# Minibinder edits against a YwpF-like family protein

The target is a YwpF-like family protein from Bacillaceae.

Target sequence: MKTFRLVALTILNDDELQVSKQGISLLDGLIINKEDGENRWLLDILIVPDYLHLFNELHKQSQTKSIPIQTVISKKDNDPATMSVKVKKITTMGDSVSVLMDGVLINRRTKRAEILLTDLLQRGLHGEQLLQEFKQQLNNNSR

Starting binder: MPSPEAKAEAQKILDRVAKNGKGIEKALAFLKENFPKLYAVLKKQRRRYAKRGISPESQKVQGDVMLELVKDL

Predicted structure:
């Protein structure tokens, strides 16, 4: 397993038609790649108590569904990575709050391809027709 | 590669850290000998929390993180 500094965190709203972002100012952050072949990560963040209400709500939400986030790892200028997380535990420590989250790294291209393939199969496409339509729509980025 | 007995002992030591905020030095020593990758994580965590003051709560958090990682061994 490998450990990295988590330098930025953004909570993504999952409203289907609107994308909104909430940046989280971190006092400190550690992100751990479990290297388990399943893109599983563990996030240990330290935040000011002002975020406590937000993360309590995300913790409740985590009981039923995961939360999309963007992370910036190691250096602030690195490209963001998207993860799907659940809040595991929130610990108050006087002037700061620790938040522990489980995450899975999201490959947006692979996920988009899976959704497209599922849709084409549900529409009754198969064989060569399925392959050609899949290639066409994936390249056109229509989904 | 890690024995079931070493994993069980690590979980026992780390459970005490997570529940009581105690025994993190014993955890470091045991992980250094038996789980060097987990030792490296706990050492890094401990340095980060030491900069902000050591408390029972911060040691419990370190235990919680390590228990989550041990599950995957």
């Amino acid at each position: 397993m490998k450990t990295f500094r988590l330098v930025a965190l953004t909570i993504l709203n999952d409203d289907e038609l609107q994308v909104s972002k909430q940046g989280i100012s971190l006092l400190d952050g550690l992100i751990i790649n479990k290297e388990d072949g399943e893109n599983r990560w563990l996030l240990d963040i330290l935040i000011v108590p002002d975020y406590l209400h937000l993360f309590n709500e995300l913790h409740k939400q985590s009981q039923t569904k995961s939360i999309p986030i963007q992370t910036v790892i190691s250096k602030k200028d690195n490209d963001p990575a998207t993860m799907s997380v659940k809040v595991k535990k929130i610990t108050t420590m006087g002037d700061s709050v620790s938040v522990l989250m489980d995450g899975v790294l999201i490959n947006r291209r692979t996920k988009r391809a899976e959704i497209l393939l599922t849709d084409l199969l549900q529409r009754g496409l198969h064989g060569e027709q399925l392959l050609q339509e899949f290639k066409q729509q994936l390249n056109n980025n229509s989904r | 590669m890690p024995s079931p007995e070493a994993k069980a002992e690590a979980q026992k030591i780390l459970d005490r850290v997570a529940k009581n905020g105690k025994g993190i030095e014993k955890a470091l020593a045991f992980l250094k000998e038996n789980f060097p990758k987990l030792y490296a994580v706990l050492k890094k965590q401990r340095r980060r929390y030491a900069k902000r003051g050591i408390s029972p709560e911060s040691q419990k958090v370190q235990g919680d993180v390590m228990l989550e990682l041990v599950k995957d061994l």

Nothing here comes from an assay: all structures and effects on binding are a model's predictions.

## Helix 4 and the target's lysines

Evaluated D64A/L69Y. This binder is predicted to bind more weakly than the running best, which is the starting design. Alanine at binder position 64 gives up the aspartate's salt bridge to target K89. Binder L69 rests against target M1, I32, K34 and L42; the tyrosine keeps I32 and L42, but trades the others for L100 and a hydrogen bond to D44. The new contacts apparently do not repay the losses, though either edit could be responsible.

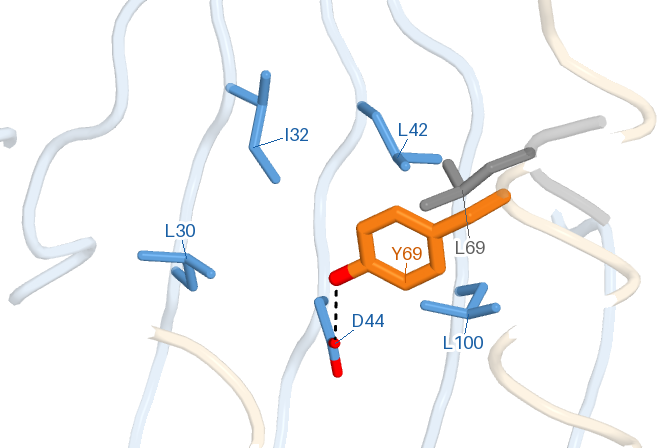
L69Y near target I32, L42, D44 and L100, with the old binder laid onto the new pose; the old side chain is gray, the new one orange and target residues blue. Dashes in these pictures mark polar contacts in a single prediction; the text goes by what most predictions agree on, which may be fewer bonds.

The thing to know about E57P/D64E/E68R is that it greatly weakens the predicted interaction. The model cannot place this mutant with confidence, so only the old contacts offer clues. Binder E57 touches target M93, while D64 and E68 pair with target K89 and K88. Arginine at 68 would set a positive charge beside those lysines, and proline may disturb helix 4.

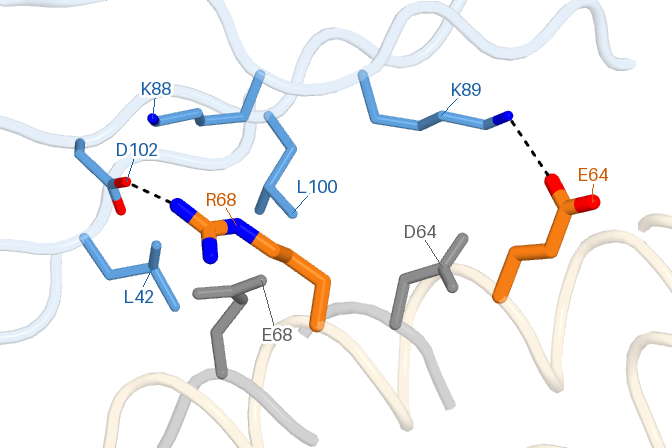
E68R and D64E with target L42, K88, K89, L100 and D102.

## Helix 3 and the target's aspartates

For the Q45F/R48K/R52K variant, the predicted affinity declines sharply. Phenylalanine at binder position 45 leans on target L30 but cannot make the glutamine's hydrogen bond to D44. Lysine at 48 shifts that position's salt bridge from target D28 to D44. Binder R52 lies against target L27 and L46 and hydrogen-bonds to the L27 backbone, whereas lysine finds no lasting partner. Keeping the charge does not preserve the contacts, perhaps because arginine's reach and flat guanidinium group matter here.

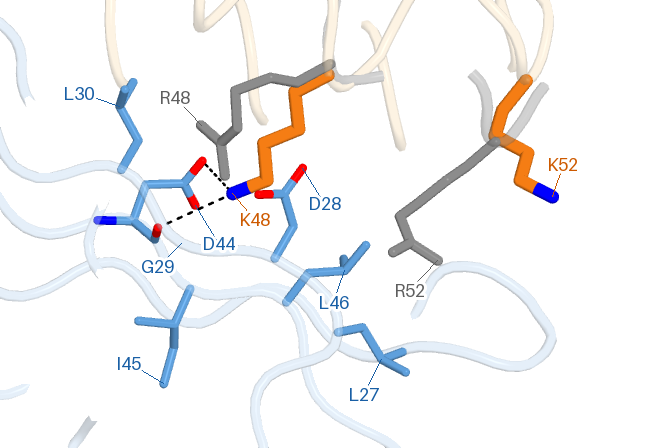
R48K and R52K with target L27, D28, L30, D44 and L46.

Status of Q45A/V61I/D64N: predicted affinity diminished versus the running best. Binder A45 touches target L30 but has no hydrogen bond to D44. Isoleucine at 61 keeps the valine's contacts with target T91 and S98 and adds M93. Neutral N64 only grazes target K89 and L100. The missing salt bridge is a plausible cost, though binder K44 and R52 also lose their hydrogen bonds.

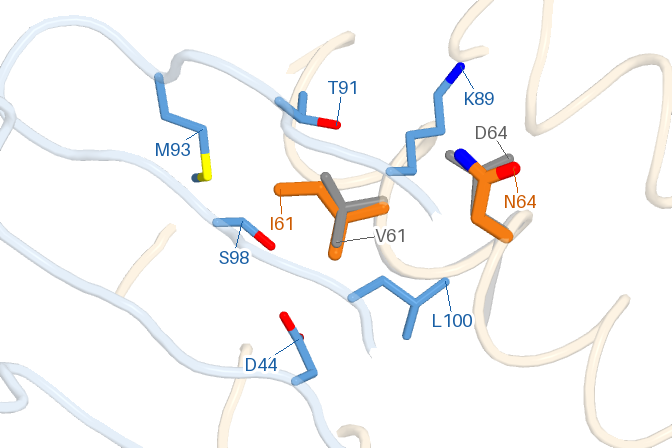
V61I and D64N with target K89, T91, M93, S98 and L100.

Evaluated V41N/K44H/Y49R. This binder is expected to bind far more weakly than the running best. Binder V41 covers target M1 and T3; asparagine keeps only M1, hydrogen-bonding to its backbone. Histidine at 44 touches target T3 without the lysine's hydrogen bond or L30 contact. Arginine at 49 turns the tyrosine's hydrogen bond to target D44 into a salt bridge but leaves M93. The new polar bonds seem a poor exchange for nonpolar packing.

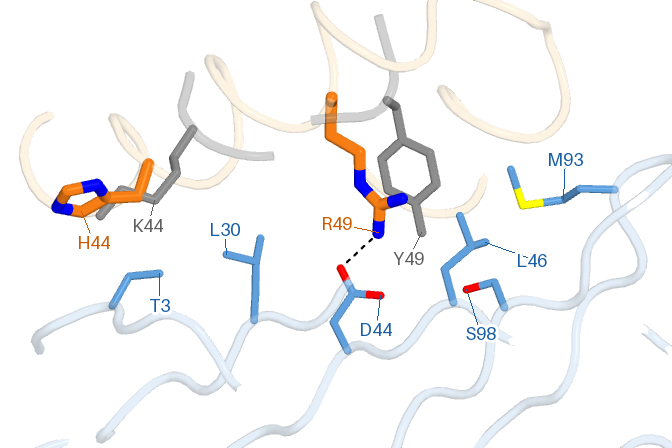
Y49R and K44H with target T3, L30, D44 and M93.

## Contacts around target M1 and L42

The thing to know about D64Y/L69S is that it markedly weakens the modelled interaction. Binder Y64 lies against target K88, K89 and L100, but cannot form a salt bridge. The small, polar S69 reaches only M1 among the leucine's former partners. The binder also shifts on the target, and Q45 swaps its hydrogen bond from target D44 to T3, so the cost may be spread across both helices.

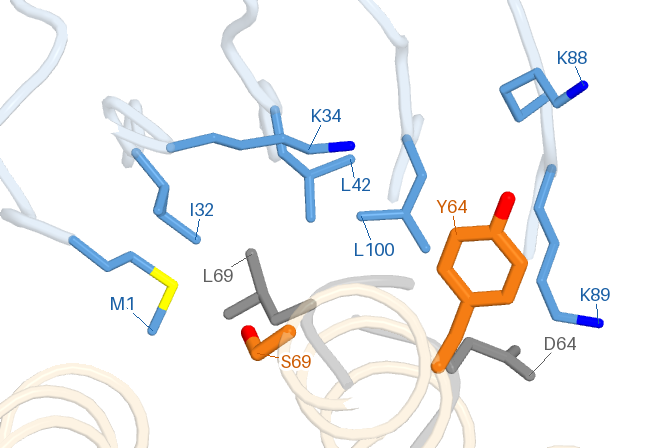
L69S and D64Y with target M1, I32, K34, L42, K88, K89 and L100.

For the L38R/E68Q variant, the computed affinity falls steeply. No reliable binding arrangement emerges. In the running best, binder L38 packs against target M1, a greasy partner likely to suit leucine better than arginine. Glutamine at 68 would ease the like-charge approach to target D102, but also forfeit the salt bridge to K88. The two effects cannot be separated.

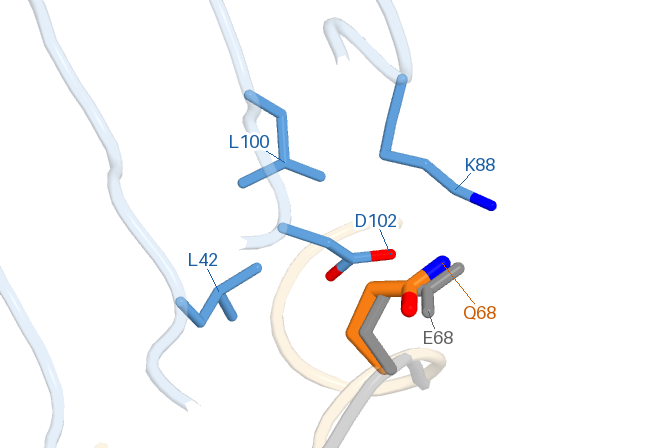
E68Q with target L42, K88, L100 and D102.

## Target residues 28 to 30 and M93

Status of K44R/R48M: predicted affinity improved over the running best. Binder R44 stays on target L30, without the lysine's hydrogen bond to T3. Methionine at 48 gives up the salt bridge to target D28 and lies along D28, G29 and L30, while binder K51 takes over the charge pairing. Binder Y49 adds contact with target L46 and a hydrogen bond to S98. A flexible nonpolar chain may suit the surface exposed at G29, though neither edit is tested alone. Both are carried forward.

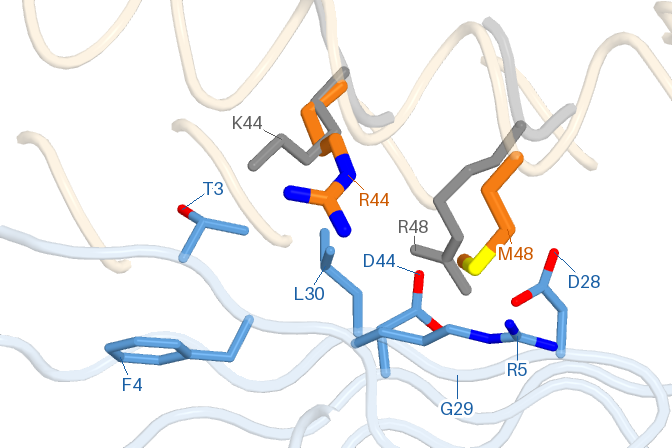
R48M and K44R with target T3, D28, G29 and L30.

Evaluated Q45N/E57W. This binder is predicted to bind much more weakly than the running best. The shorter amide at binder position 45 hydrogen-bonds to target T3, leaving D44 and L30. Tryptophan at 57 touches target M93, as glutamate does, so its bulk finds no new partner. Binder E68 also loses its salt bridge to target K88, which may account for part of the drop.

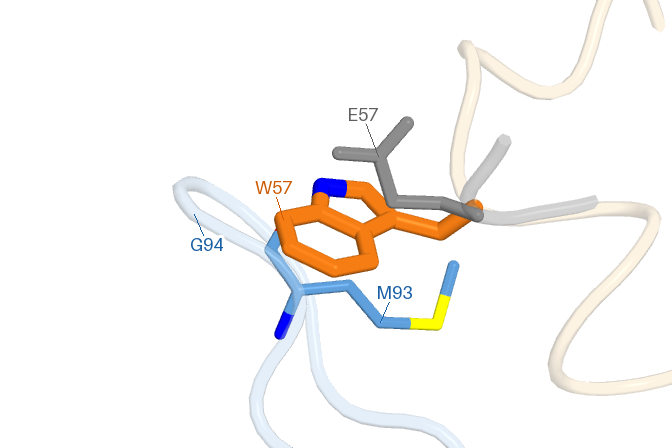
E57W with target M93 and G94, the old binder laid onto the new pose.

## The target's N-terminus and nonpolar strand face

The thing to know about K19E/K37E/V65I is that it weakens the predicted interaction. Binder position 19 stays off the interface. K37 only brushes target M1; glutamate there hydrogen-bonds to the M1 backbone but sits near the like-charged target E35. Isoleucine at 65 keeps the valine's contacts with target L42 and L100 and adds D44, while binder Q45 loses its hydrogen bond to D44. That loss or the charge reversals could explain the decline.

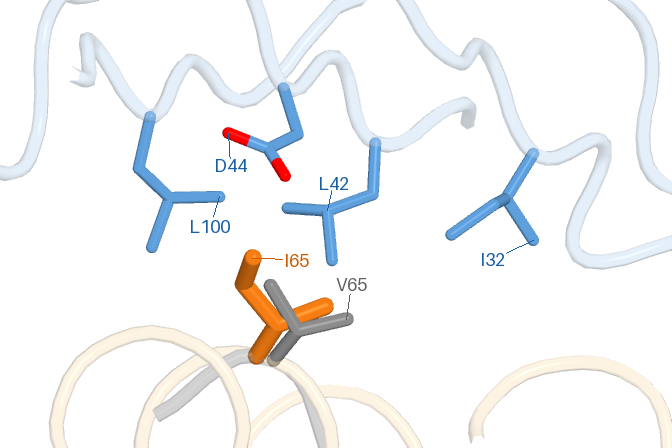
V65I with target I32, L42, D44 and L100.

For the F35I/D72S variant, the predicted affinity improves. Binder position 35, in a loop, has no steady target contact before or after. Binder D72 forms a salt bridge with target K34 but lies near the negative D36; serine gives up both and lightly touches M1 and K34. Binder L73 now settles against target M1. Relief of repulsion may help, as may an indirect effect of the loop edit. Both edits join the running best.

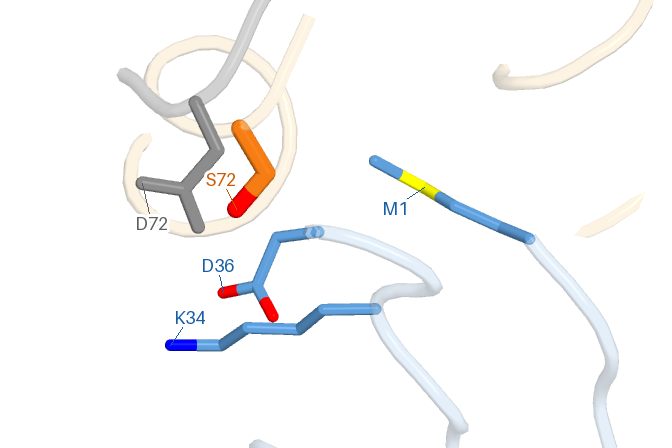
D72S with target M1, K34 and D36.

## Along helix 4

Status of E57S/S58R/D64E: predicted affinity greatly diminished versus the running best. None of the new residues holds a steady target contact. Binder position 57 loses its packing on target M93, and 58 its glancing touch there. Glutamate at 64 keeps the charge yet misses the salt bridge to target K89, suggesting that side-chain length matters too.

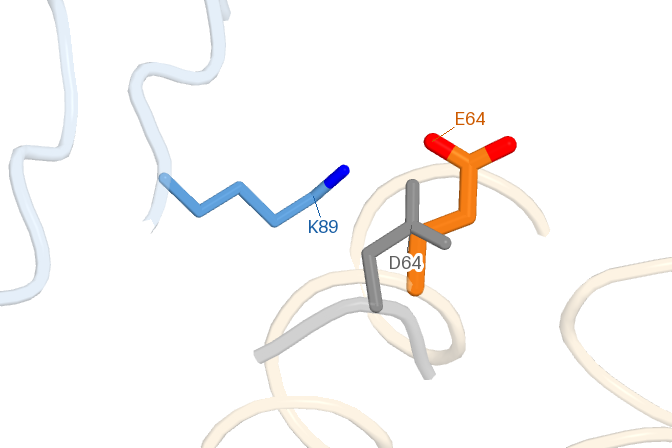
D64E with target K89, the old binder laid onto the new pose.

Evaluated V65I/K71P. This binder is expected to bind far more weakly than the running best. Proline replaces a binder lysine that has no steady contact, and touches target K34. The binder moves: position 65 leaves target L42 for K89 and L100, D64 loses its salt bridge, and L73 comes off M1. Proline lacks the backbone NH that a helix needs, so distortion of helix 4 is a reasonable guess.

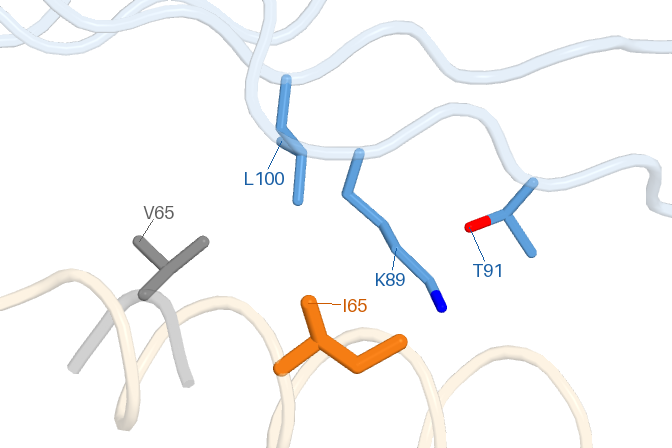
V65I with target K89, T91 and L100, the old binder laid onto the new pose.

## Around target L42 and D44

The thing to know about Y49F/L69E is that it severely weakens the modelled interaction. The mutant has no trustworthy docked position. Phenylalanine lacks the hydroxyl through which binder Y49 hydrogen-bonds to target D44 and S98. Glutamate at 69 would put a charge against target M1, I32 and L42. Either change could be costly.

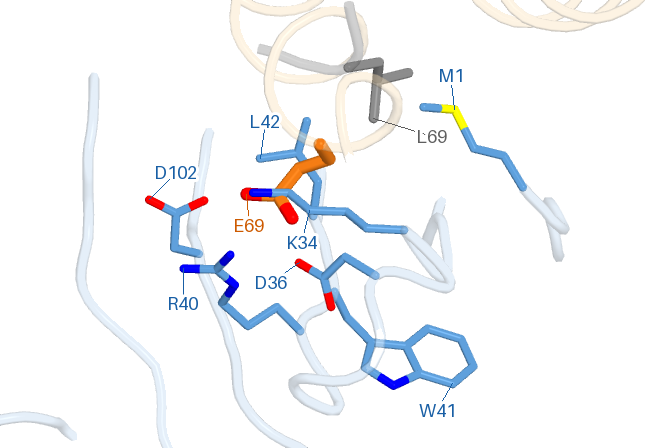
L69E with target M1, K34, D36, L42 and D102, the variant laid onto the earlier design's pose.

For the L28M/Q45A/V65I variant, the computed affinity rises. Binder position 28, in helix 2, stays clear of the target. Alanine at 45 drops the hydrogen bond to target D44 and only skims L30, while isoleucine at 65 keeps L42 and extends to D44. Q45A and V65I have each appeared in losing mutants, so their value may depend on their partners, or L28M may help indirectly; the contacts do not settle it. All three are carried forward.

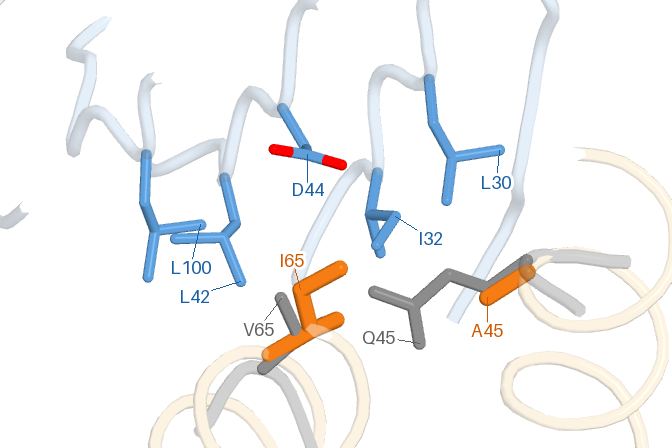
V65I and Q45A with target L30, I32, L42 and D44.

Status of L69A/S72G: predicted affinity roughly retained from the running best. Binder A69 keeps only target M1, losing I32, K34 and L42. Glycine at 72 replaces the serine's packing on target K34 with faint contacts to M1, K34 and D36. The contacts do not explain why this costs so little, but leucine at 69 appears dispensable in this setting. Neither edit is kept.

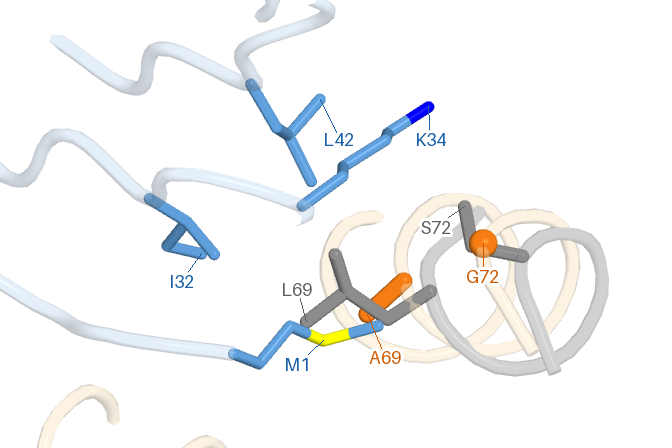
L69A and S72G with target M1, I32, K34 and L42.

## What the target wants

The best design carries L28M/F35I/K44R/Q45A/R48M/V65I/D72S. It has a confidently modelled interface and is predicted to bind far better than the start.

Final binder: MPSPEAKAEAQKILDRVAKNGKGIEKAMAFLKENIPKLYAVLKRARRMYAKRGISPESQKVQGDIMLELVKSL

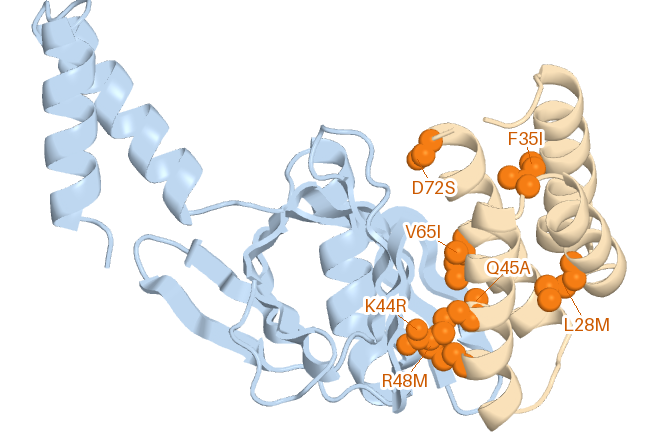
The final complex, with the target pale blue, the binder pale orange and side chains that differ from the start as orange spheres.

The predictions favor laying helices 3 and 4 across the target's strands, with nonpolar packing bordered by matched charges. Because every mutant combines edits, preferences at single positions remain inferences.

On binder helix 3, they favor nonpolar L38 and V41 against target M1 and I32, and R44 with M48 over the stretch from D28 to L30, leaving K51 to pair with D28. Y49 supplies a ring for target L46 and M93 and a hydroxyl for D44 and S98, while R52 covers L27 and L46. Position 45 can be as small as alanine.

On binder helix 4, they favor E57 against target M93, V61 against T91 and S98, and a branched nonpolar residue at 65 against L42. Acidic D64 and E68 meet target K89 and K88, and every mutant that alters either fares worse. Position 69 accepts leucine, or alanine alongside G72, and position 72 does well small and neutral.

The predictions argue against proline in helix 4, a charged or polar residue at 69, and replacing Y49. Even the conservative-looking R52K and D64E lose contacts that the original side chains make, and are best avoided.